Client: The site on uracil-DNA glycosylase from Parasutterella is mostly loops, where prolines and a leucine lie among charged and polar groups. How does a minibinder cover those greasy surfaces while satisfying the polar atoms around them?

The target sequence is MLESSIKEDWKPVLSDFEHSEAGKKIEQLLAKQKAEGLKIFPPKPYRALELLSAGEVKVVILGQDPYHGFNQANGLAFSVNKDVPPPPSLRNIFKEIKREYPEAEFRTGELEGWAKQGVLLLNTVLTVVEGTANSHSKKGWEELTDEIIAKVASEGRPVVFMLWGKSAQEKKKLIRKFNKDCLILESNHPSPLSAMRGPIPFIGNDHFRKANEWLTQKGISPINWTKHN

The starting binder is MDYNSPRLIAAAKRLARAQLEELERETGKLATLATVQLAPNHGNKPVVAALREFVRENGVPEGEILQLKSFLADVVQVVADEMEEEEAQ

Co-folded model of the target and the binder:
Amino acid sequence: MLESSIKEDWKPVLSDFEHSEAGKKIEQLLAKQKAEGLKIFPPKPYRALELLSAGEVKVVILGQDPYHGFNQANGLAFSVNKDVPPPPSLRNIFKEIKREYPEAEFRTGELEGWAKQGVLLLNTVLTVVEGTANSHSKKGWEELTDEIIAKVASEGRPVVFMLWGKSAQEKKKLIRKFNKDCLILESNHPSPLSAMRGPIPFIGNDHFRKANEWLTQKGISPINWTKHN
Amino acid sequence: MDYNSPRLIAAAKRLARAQLEELERETGKLATLATVQLAPNHGNKPVVAALREFVRENGVPEGEILQLKSFLADVVQVVADEMEEEEAQ
Repeated sequence: MLESSIKEDWKPVLSDFEHSEAGKKIEQLLAKQKAEGLKIFPPKPYRALELLSAGEVKVVILGQDPYHGFNQANGLAFSVNKDVPPPPSLRNIFKEIKREYPEAEFRTGELEGWAKQGVLLLNTVLTVVEGTANSHSKKGWEELTDEIIAKVASEGRPVVFMLWGKSAQEKKKLIRKFNKDCLILESNHPSPLSAMRGPIPFIGNDHFRKANEWLTQKGISPINWTKHN
Repeated sequence: MDYNSPRLIAAAKRLARAQLEELERETGKLATLATVQLAPNHGNKPVVAALREFVRENGVPEGEILQLKSFLADVVQVVADEMEEEEAQ
């Protein structure tokens, strides 16, 4: 059920999804797994859409699926609850920001502050079963999150897309279909398994500074990357 | 713990491969992403086993067990993909 906490301009996309075959399959899967006693994270799968309207998006950062550990995932890609130590990929994100902005300090892994500044922190898969990474991959969520990406791109506004890793980079064609004025920044994923590897390492990619320089060139206020919660 | 350490990553990959090969013997199926997504809790079997062996050999900093498990889950997925590619050749 759509709640009033979802920003208004997302509601048509969510309503269409809920009535789609993919939306019904996800609803049935979640209901079945909950009845089986499985714990499904995060508790608020649509939180990114509660914090930020499509018209306010300045930057999109794509994740894959939520963290599957207890009390980690909080509905924003890469973000964790304040009392949870940052996972390895988020540590690399903070390392890169600190390299680009040496005075940056990160006290928690909560990224709500970025969302409130216009950063859409969107996982392409919105739920996960406790303890089992990718358990809801290819179960229908991707149809919704593609429509979310398409809606942001179709606004006709300057937006930055940070596409880290092959999976995120597969969305480039979808984005370019709707928006020729966007900035697409690509690198390897911030995971320890890829962050230091070529062809375009995540560490050293300059994405946070490049995004701000481009937004400023377009007359859009930059993101304060150190104001993360 | 420095999860970016090449030595740590190599050790984690060795352990992950051993657990995926054990899963192959148990199930009679190739260690692929699909076989890792078995019935509830079967999908995390190689991760939990790799975590146990990793902690036995290397220890873990207090308060980081979830971060280590997240790291090992990524390693298991990468190794499963590599094994699938090897079988396709």

Consultant: It begins with Y3, in a binder loop, against target P88 and P192. Binder F71 also meets P192, while binder I9, V75 and V78 gather around target L193. Polar links include a hydrogen bond from binder N4 to target N92 and a salt bridge from binder E64 to target R91. All structures and binding effects here are computed, with no experimental test behind them. Each design is compared with the best so far, the reference.

Client: What happens with N4Y, in the binder's opening loop?

Consultant: It is predicted to be very harmful. The asparagine hydrogen-bonds to target N92, and with tyrosine in its place the binder has no reliable placement on the target. A large ring may not fit where the compact amide sits, though that is an inference. The starting design remains the reference.

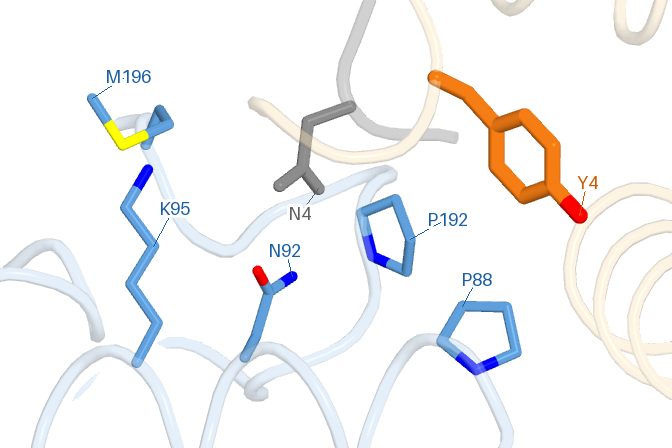
Binder N4Y is shown near target N92, K95 and P192, with the old side chain gray, the new one orange and target residues blue. The close-ups each come from a single predicted structure, whose polar contacts are dashed; the text goes by what most predictions agree on, which may be fewer bonds.

Client: And Y3Q, next door?

Consultant: This replacement is also predicted to be very harmful. Tyrosine lies against target P88 and P192, whereas the glutamine design has no dependable bound arrangement. Aromatic faces pair well with proline rings, and a flexible amide is probably a poor substitute for that surface.

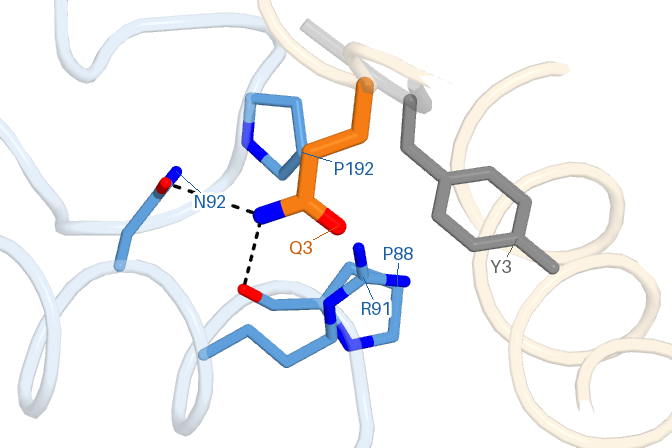
Binder Y3Q appears with target P88, R91, N92 and P192.

Client: How about L38F in a loop, together with V75A in helix 3?

Consultant: The pair is predicted to be helpful, and both enter the reference. Neither residue at binder position 38 touches the target consistently, while alanine at 75 still meets target L193, as valine does. Binder K13 and F71 now reach L193 as binder I9 leaves it, and binder D74 gains a hydrogen bond to target S191. The smaller side chain may let the helix settle differently, but the credit belongs to the pair.

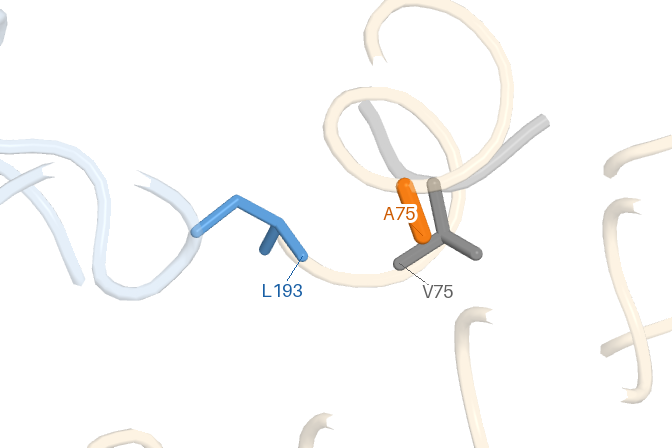
Binder V75A is drawn beside target L193.

Client: What if N4Y comes with S70M, in helix 3?

Consultant: Together they are predicted to be severely harmful. In the reference, binder N4 bonds to target N92 and binder S70 only grazes target P88. The new design cannot be placed with confidence. Since N4Y does similar damage alone, it may be enough to explain this, leaving methionine's effect unknown.

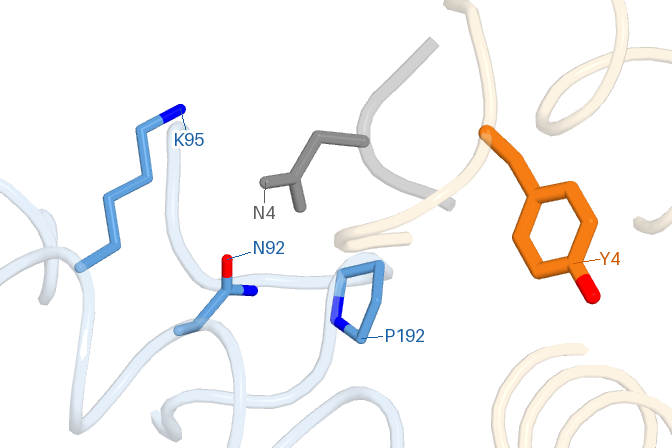
Binder N4Y is overlaid on the earlier design's pose, near target N92, K95 and P192.

Client: How do Y3M and the helix 3 replacement L66Q fare?

Consultant: They are predicted to be harmful. Methionine keeps the contact with target P88 but loses the one with P192. Glutamine at binder position 66 rests against target G69 and Q72, just as leucine does. The visible loss is therefore at position 3, which suggests that spanning both prolines matters, although L66Q could contribute.

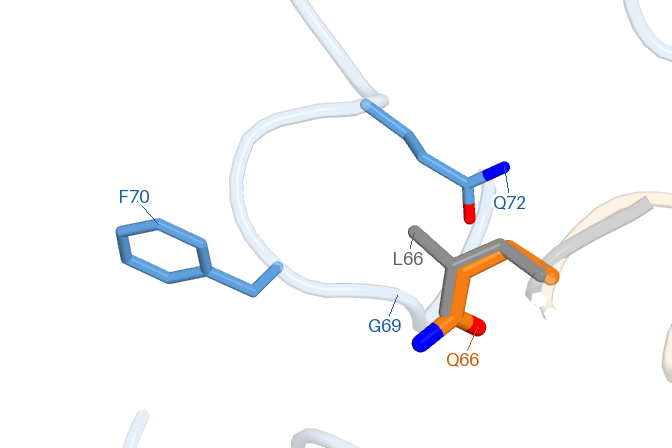
Binder L66Q is shown with target G69, F70 and Q72.

Client: What about Y3S with E64A, in the loop before helix 3?

Consultant: That combination is predicted to be very harmful, and no trustworthy complex emerges. Serine lacks the ring that covers target P88 and P192, and alanine cannot form the salt bridge to target R91. Either loss, or both, could be responsible.

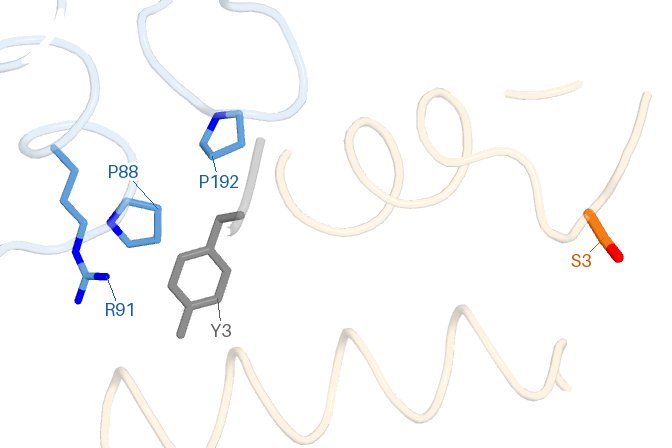
Binder Y3S is laid onto the earlier design's pose beside target P88, R91 and P192.

Client: And N4I alone?

Consultant: Isoleucine here is predicted to be very harmful, leaving the binder's position uncertain. Its branched hydrocarbon side chain cannot reproduce asparagine's bond to target N92. Taken with N4Y, this suggests that the spot poorly accommodates larger, greasier residues.

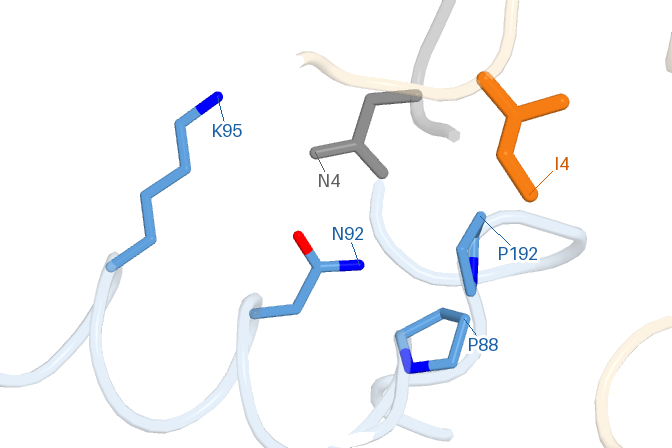
Binder N4I is superimposed on the earlier design's pose, with target P88, N92, K95 and P192.

Client: What does E64W do?

Consultant: It is predicted to be strongly harmful. Glutamate offers a negative charge to target R91, while the tryptophan design finds no convincing placement. Tryptophan can stack against arginine in other settings, but here the lost charge, the added bulk or both seem to outweigh that possibility.

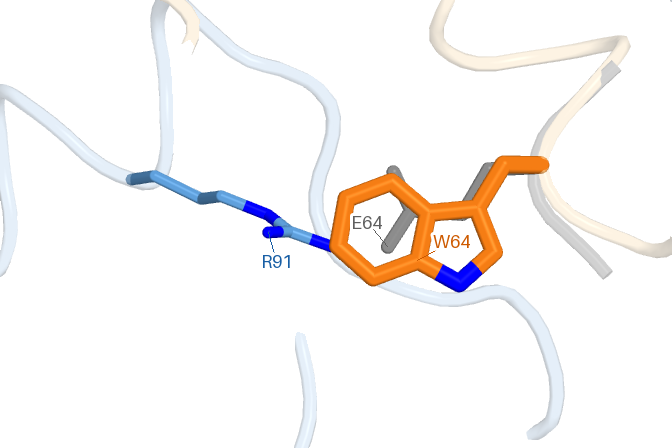
Binder E64W appears next to target R91.

Client: Back in helix 3, what about A75Y?

Consultant: This is predicted to be very harmful as well. Alanine sits against target L193, and with tyrosine the bound arrangement becomes unreliable. Both valine and alanine can make that contact, so the likely explanation is too little room for an aromatic ring.

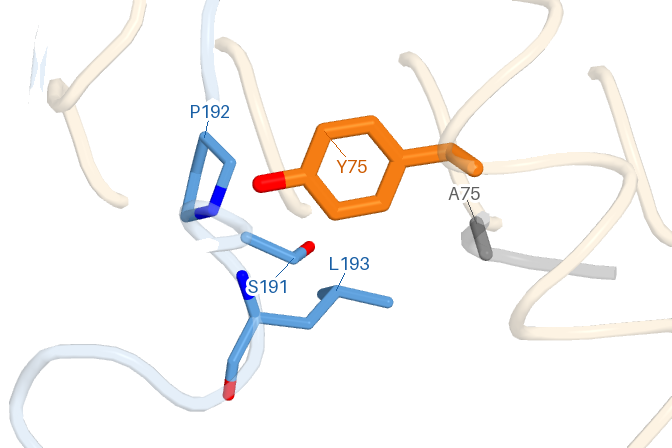
Binder A75Y is shown near target S191, P192 and L193.

Client: And V78F, about a turn along the same helix?

Consultant: V78F is predicted to be helpful and joins the reference. Phenylalanine keeps valine's contact with target L193 and also reaches target R197. A ring plausibly suits this spot because it can lie against both leucine and arginine. Elsewhere, binder Y3 gains contact with target R91, binder I9 with target P192 and binder E64 with target P85, while binder Q67 leaves target P88. Some of the benefit may come from those adjustments.

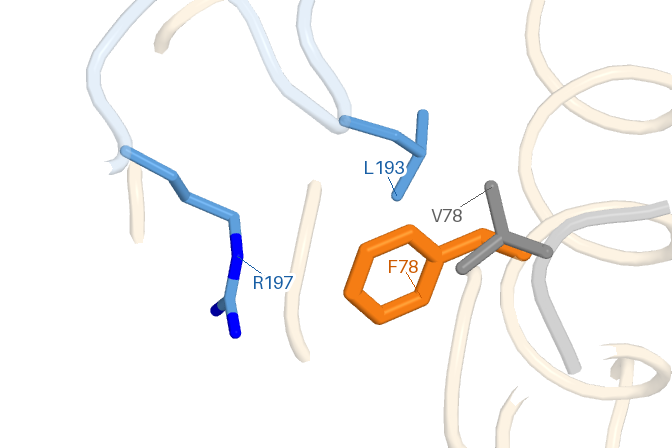
Binder V78F is drawn with target L193 and R197.

Client: What comes of T35D, in a loop, plus S70N?

Consultant: The design is predicted to be helpful, so both replacements carry forward. Where serine merely brushes target P88, asparagine hydrogen-bonds to target Q72 and rests on target P87. Binder position 35 has no consistent contact before or after. However, binder L33 gains contact with target A133, and binder F38 forms a backbone-to-backbone hydrogen bond with target G131. Asparagine's longer polar reach is an appealing explanation, but aspartate might also influence the binder's loop.

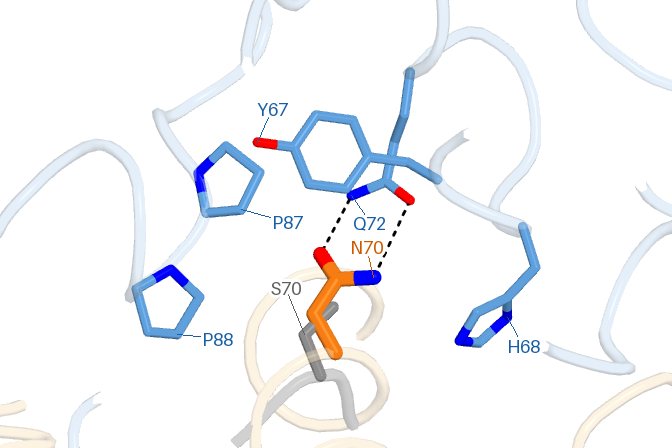
Binder S70N appears among target Y67, H68, Q72, P87 and P88.

Client: On that reference, how does Y3Q do alongside the loop replacement L33Y?

Consultant: The two are predicted to be very harmful. This time glutamine touches target P88, R91 and P192, and hydrogen-bonds to target N92 and the P88 backbone. Tyrosine at binder position 33 keeps leucine's contacts with target A133 and N134 and adds a hydrogen bond to N134. Meanwhile, binder I9, E64 and Q77 lose their respective links to target P192, P85 and N134. These mixed changes do not readily explain so large a drop, though it agrees with Y3Q alone.

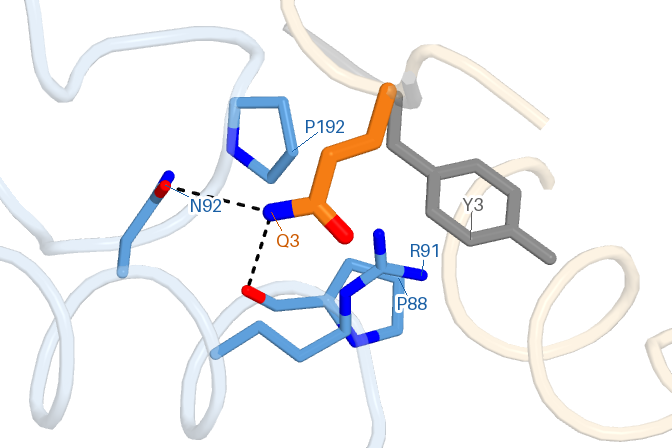
Binder Y3Q is shown against target P88, R91, N92 and P192.

Client: What about reverting with F38L while adding E64F?

Consultant: That is predicted to be harmful. Leucine preserves the bond to target G131, which uses only backbone atoms. Phenylalanine at binder position 64 still meets target P85 but gives up the salt bridge to target R91. Binder L66 also loses target G69, and binder E85 loses its salt bridge to target K166. The missing charge at 64 is a reasonable suspect, but it is not isolated here.

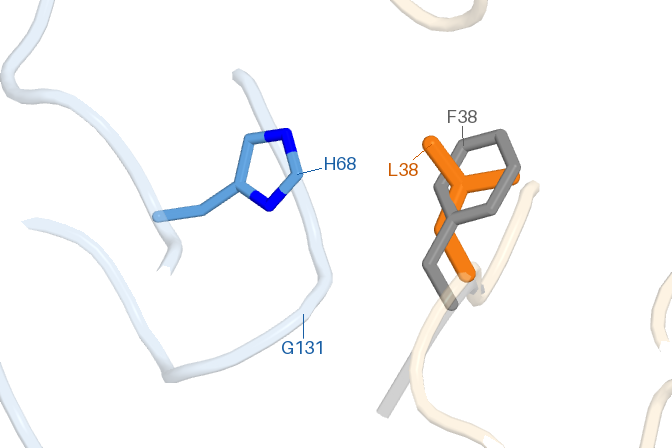
Binder F38L is drawn near target H68 and G131.

Client: And L33Q with E64P?

Consultant: This pairing is predicted to be severely harmful. Glutamine retains the contacts with target A133 and N134 and adds a hydrogen bond to the latter. Proline touches target P85 but cannot pair with target R91, and it may constrain the binder's loop unfavorably. New links from the binder's M1 backbone to R91 and from binder A73 to target H68 apparently do not compensate.

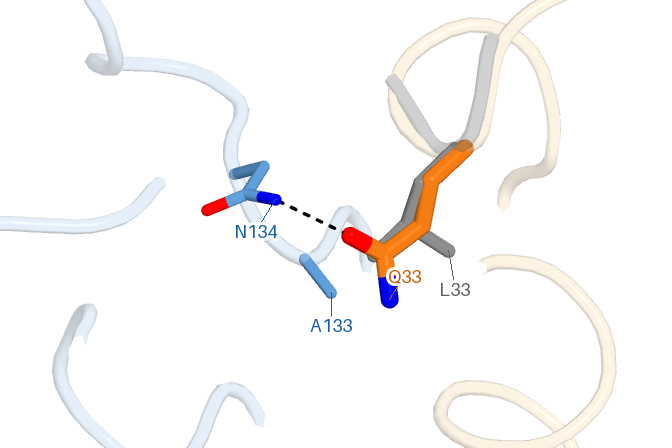
Binder L33Q appears beside target A133 and N134.

Client: How about N4S with Q67E, in helix 3?

Consultant: They are predicted to be harmless, about level with the reference, which stays. Serine only skims target N92 and P192, giving up asparagine's bond to N92 and its contact with target M196. Glutamate lies against target P85 and P87 but cannot donate glutamine's hydrogen bond to the P85 backbone. Binder D74 gains target L193, while binder I9, E64 and Q77 lose the same links as with Y3Q and L33Y. The N92 bond thus seems dispensable here, so size may better explain the earlier results at position 4.

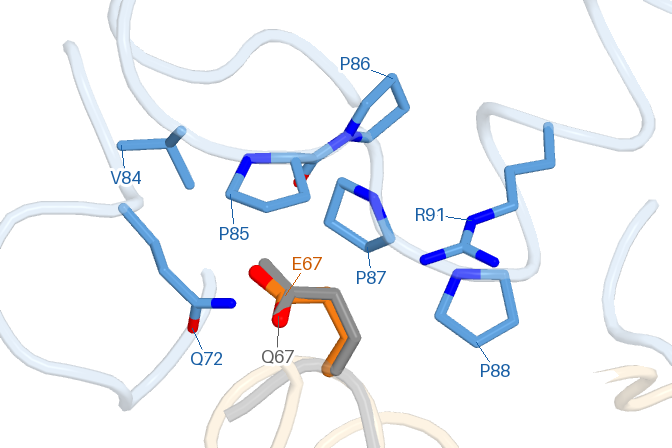
Binder Q67E is shown with target Q72, P85, P87 and their neighbors.

Client: What about D74Q and E85Q, both in helix 3?

Consultant: Removing these charges is predicted to be harmless, with no clear gain, and the reference is unchanged. Binder Q74 keeps aspartate's contact and hydrogen bond with target S191 and adds a bond to target S89. Binder Q85 loses the salt bridge to target K166, and binder E64 slips off target P85. The gains and losses may cancel, or each may matter little.

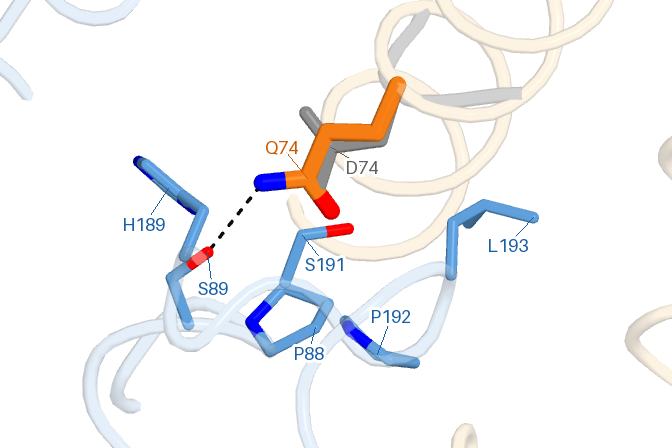
Binder D74Q is drawn near target S89, S191 and surrounding residues.

Client: Which design comes out best overall?

Consultant: The one carrying T35D, L38F, S70N, V75A and V78F. It is predicted to be far better than the start, with a confidently modeled interface.

Its sequence is MDYNSPRLIAAAKRLARAQLEELERETGKLATLADVQFAPNHGNKPVVAALREFVRENGVPEGEILQLKNFLADAVQFVADEMEEEEAQ

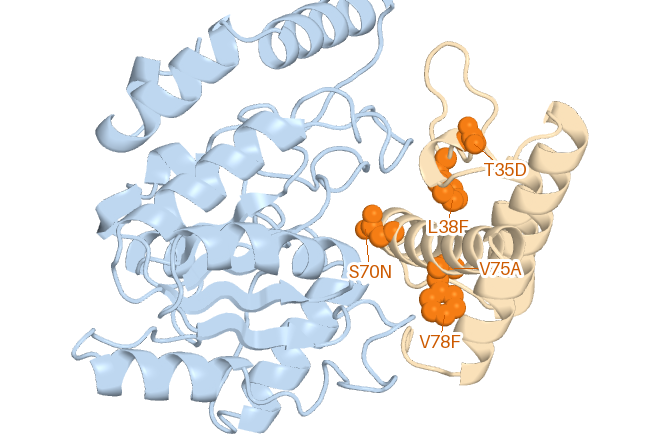
The whole final complex shows the target in pale blue and the binder in pale orange, with side chains that differ from the start as orange spheres.

Client: So what does this target want from a binder?

Consultant: The predictions favor tyrosine at binder position 3, across target P88 and P192, a small polar residue at 4 near target N92, and glutamate at 64 facing target R91. Around target L193, they favor a small side chain at binder position 75 and phenylalanine at 78, which also reaches target R197. Binder F71 helps cover that patch, though it is never varied. Asparagine at 70, bonding to target Q72, belongs to a favored pair of replacements, as does alanine at 75.

Binder positions 67, 74 and 85 appear to tolerate exchanges between acid and amide in the combinations tried. The predictions argue against removing the ring at 3, placing bulky residues at 4 or 75, and trading the charge at 64 for a nonpolar side chain. Extra hydrogen bonds do not rescue the modeled designs that give up that ring or that charge.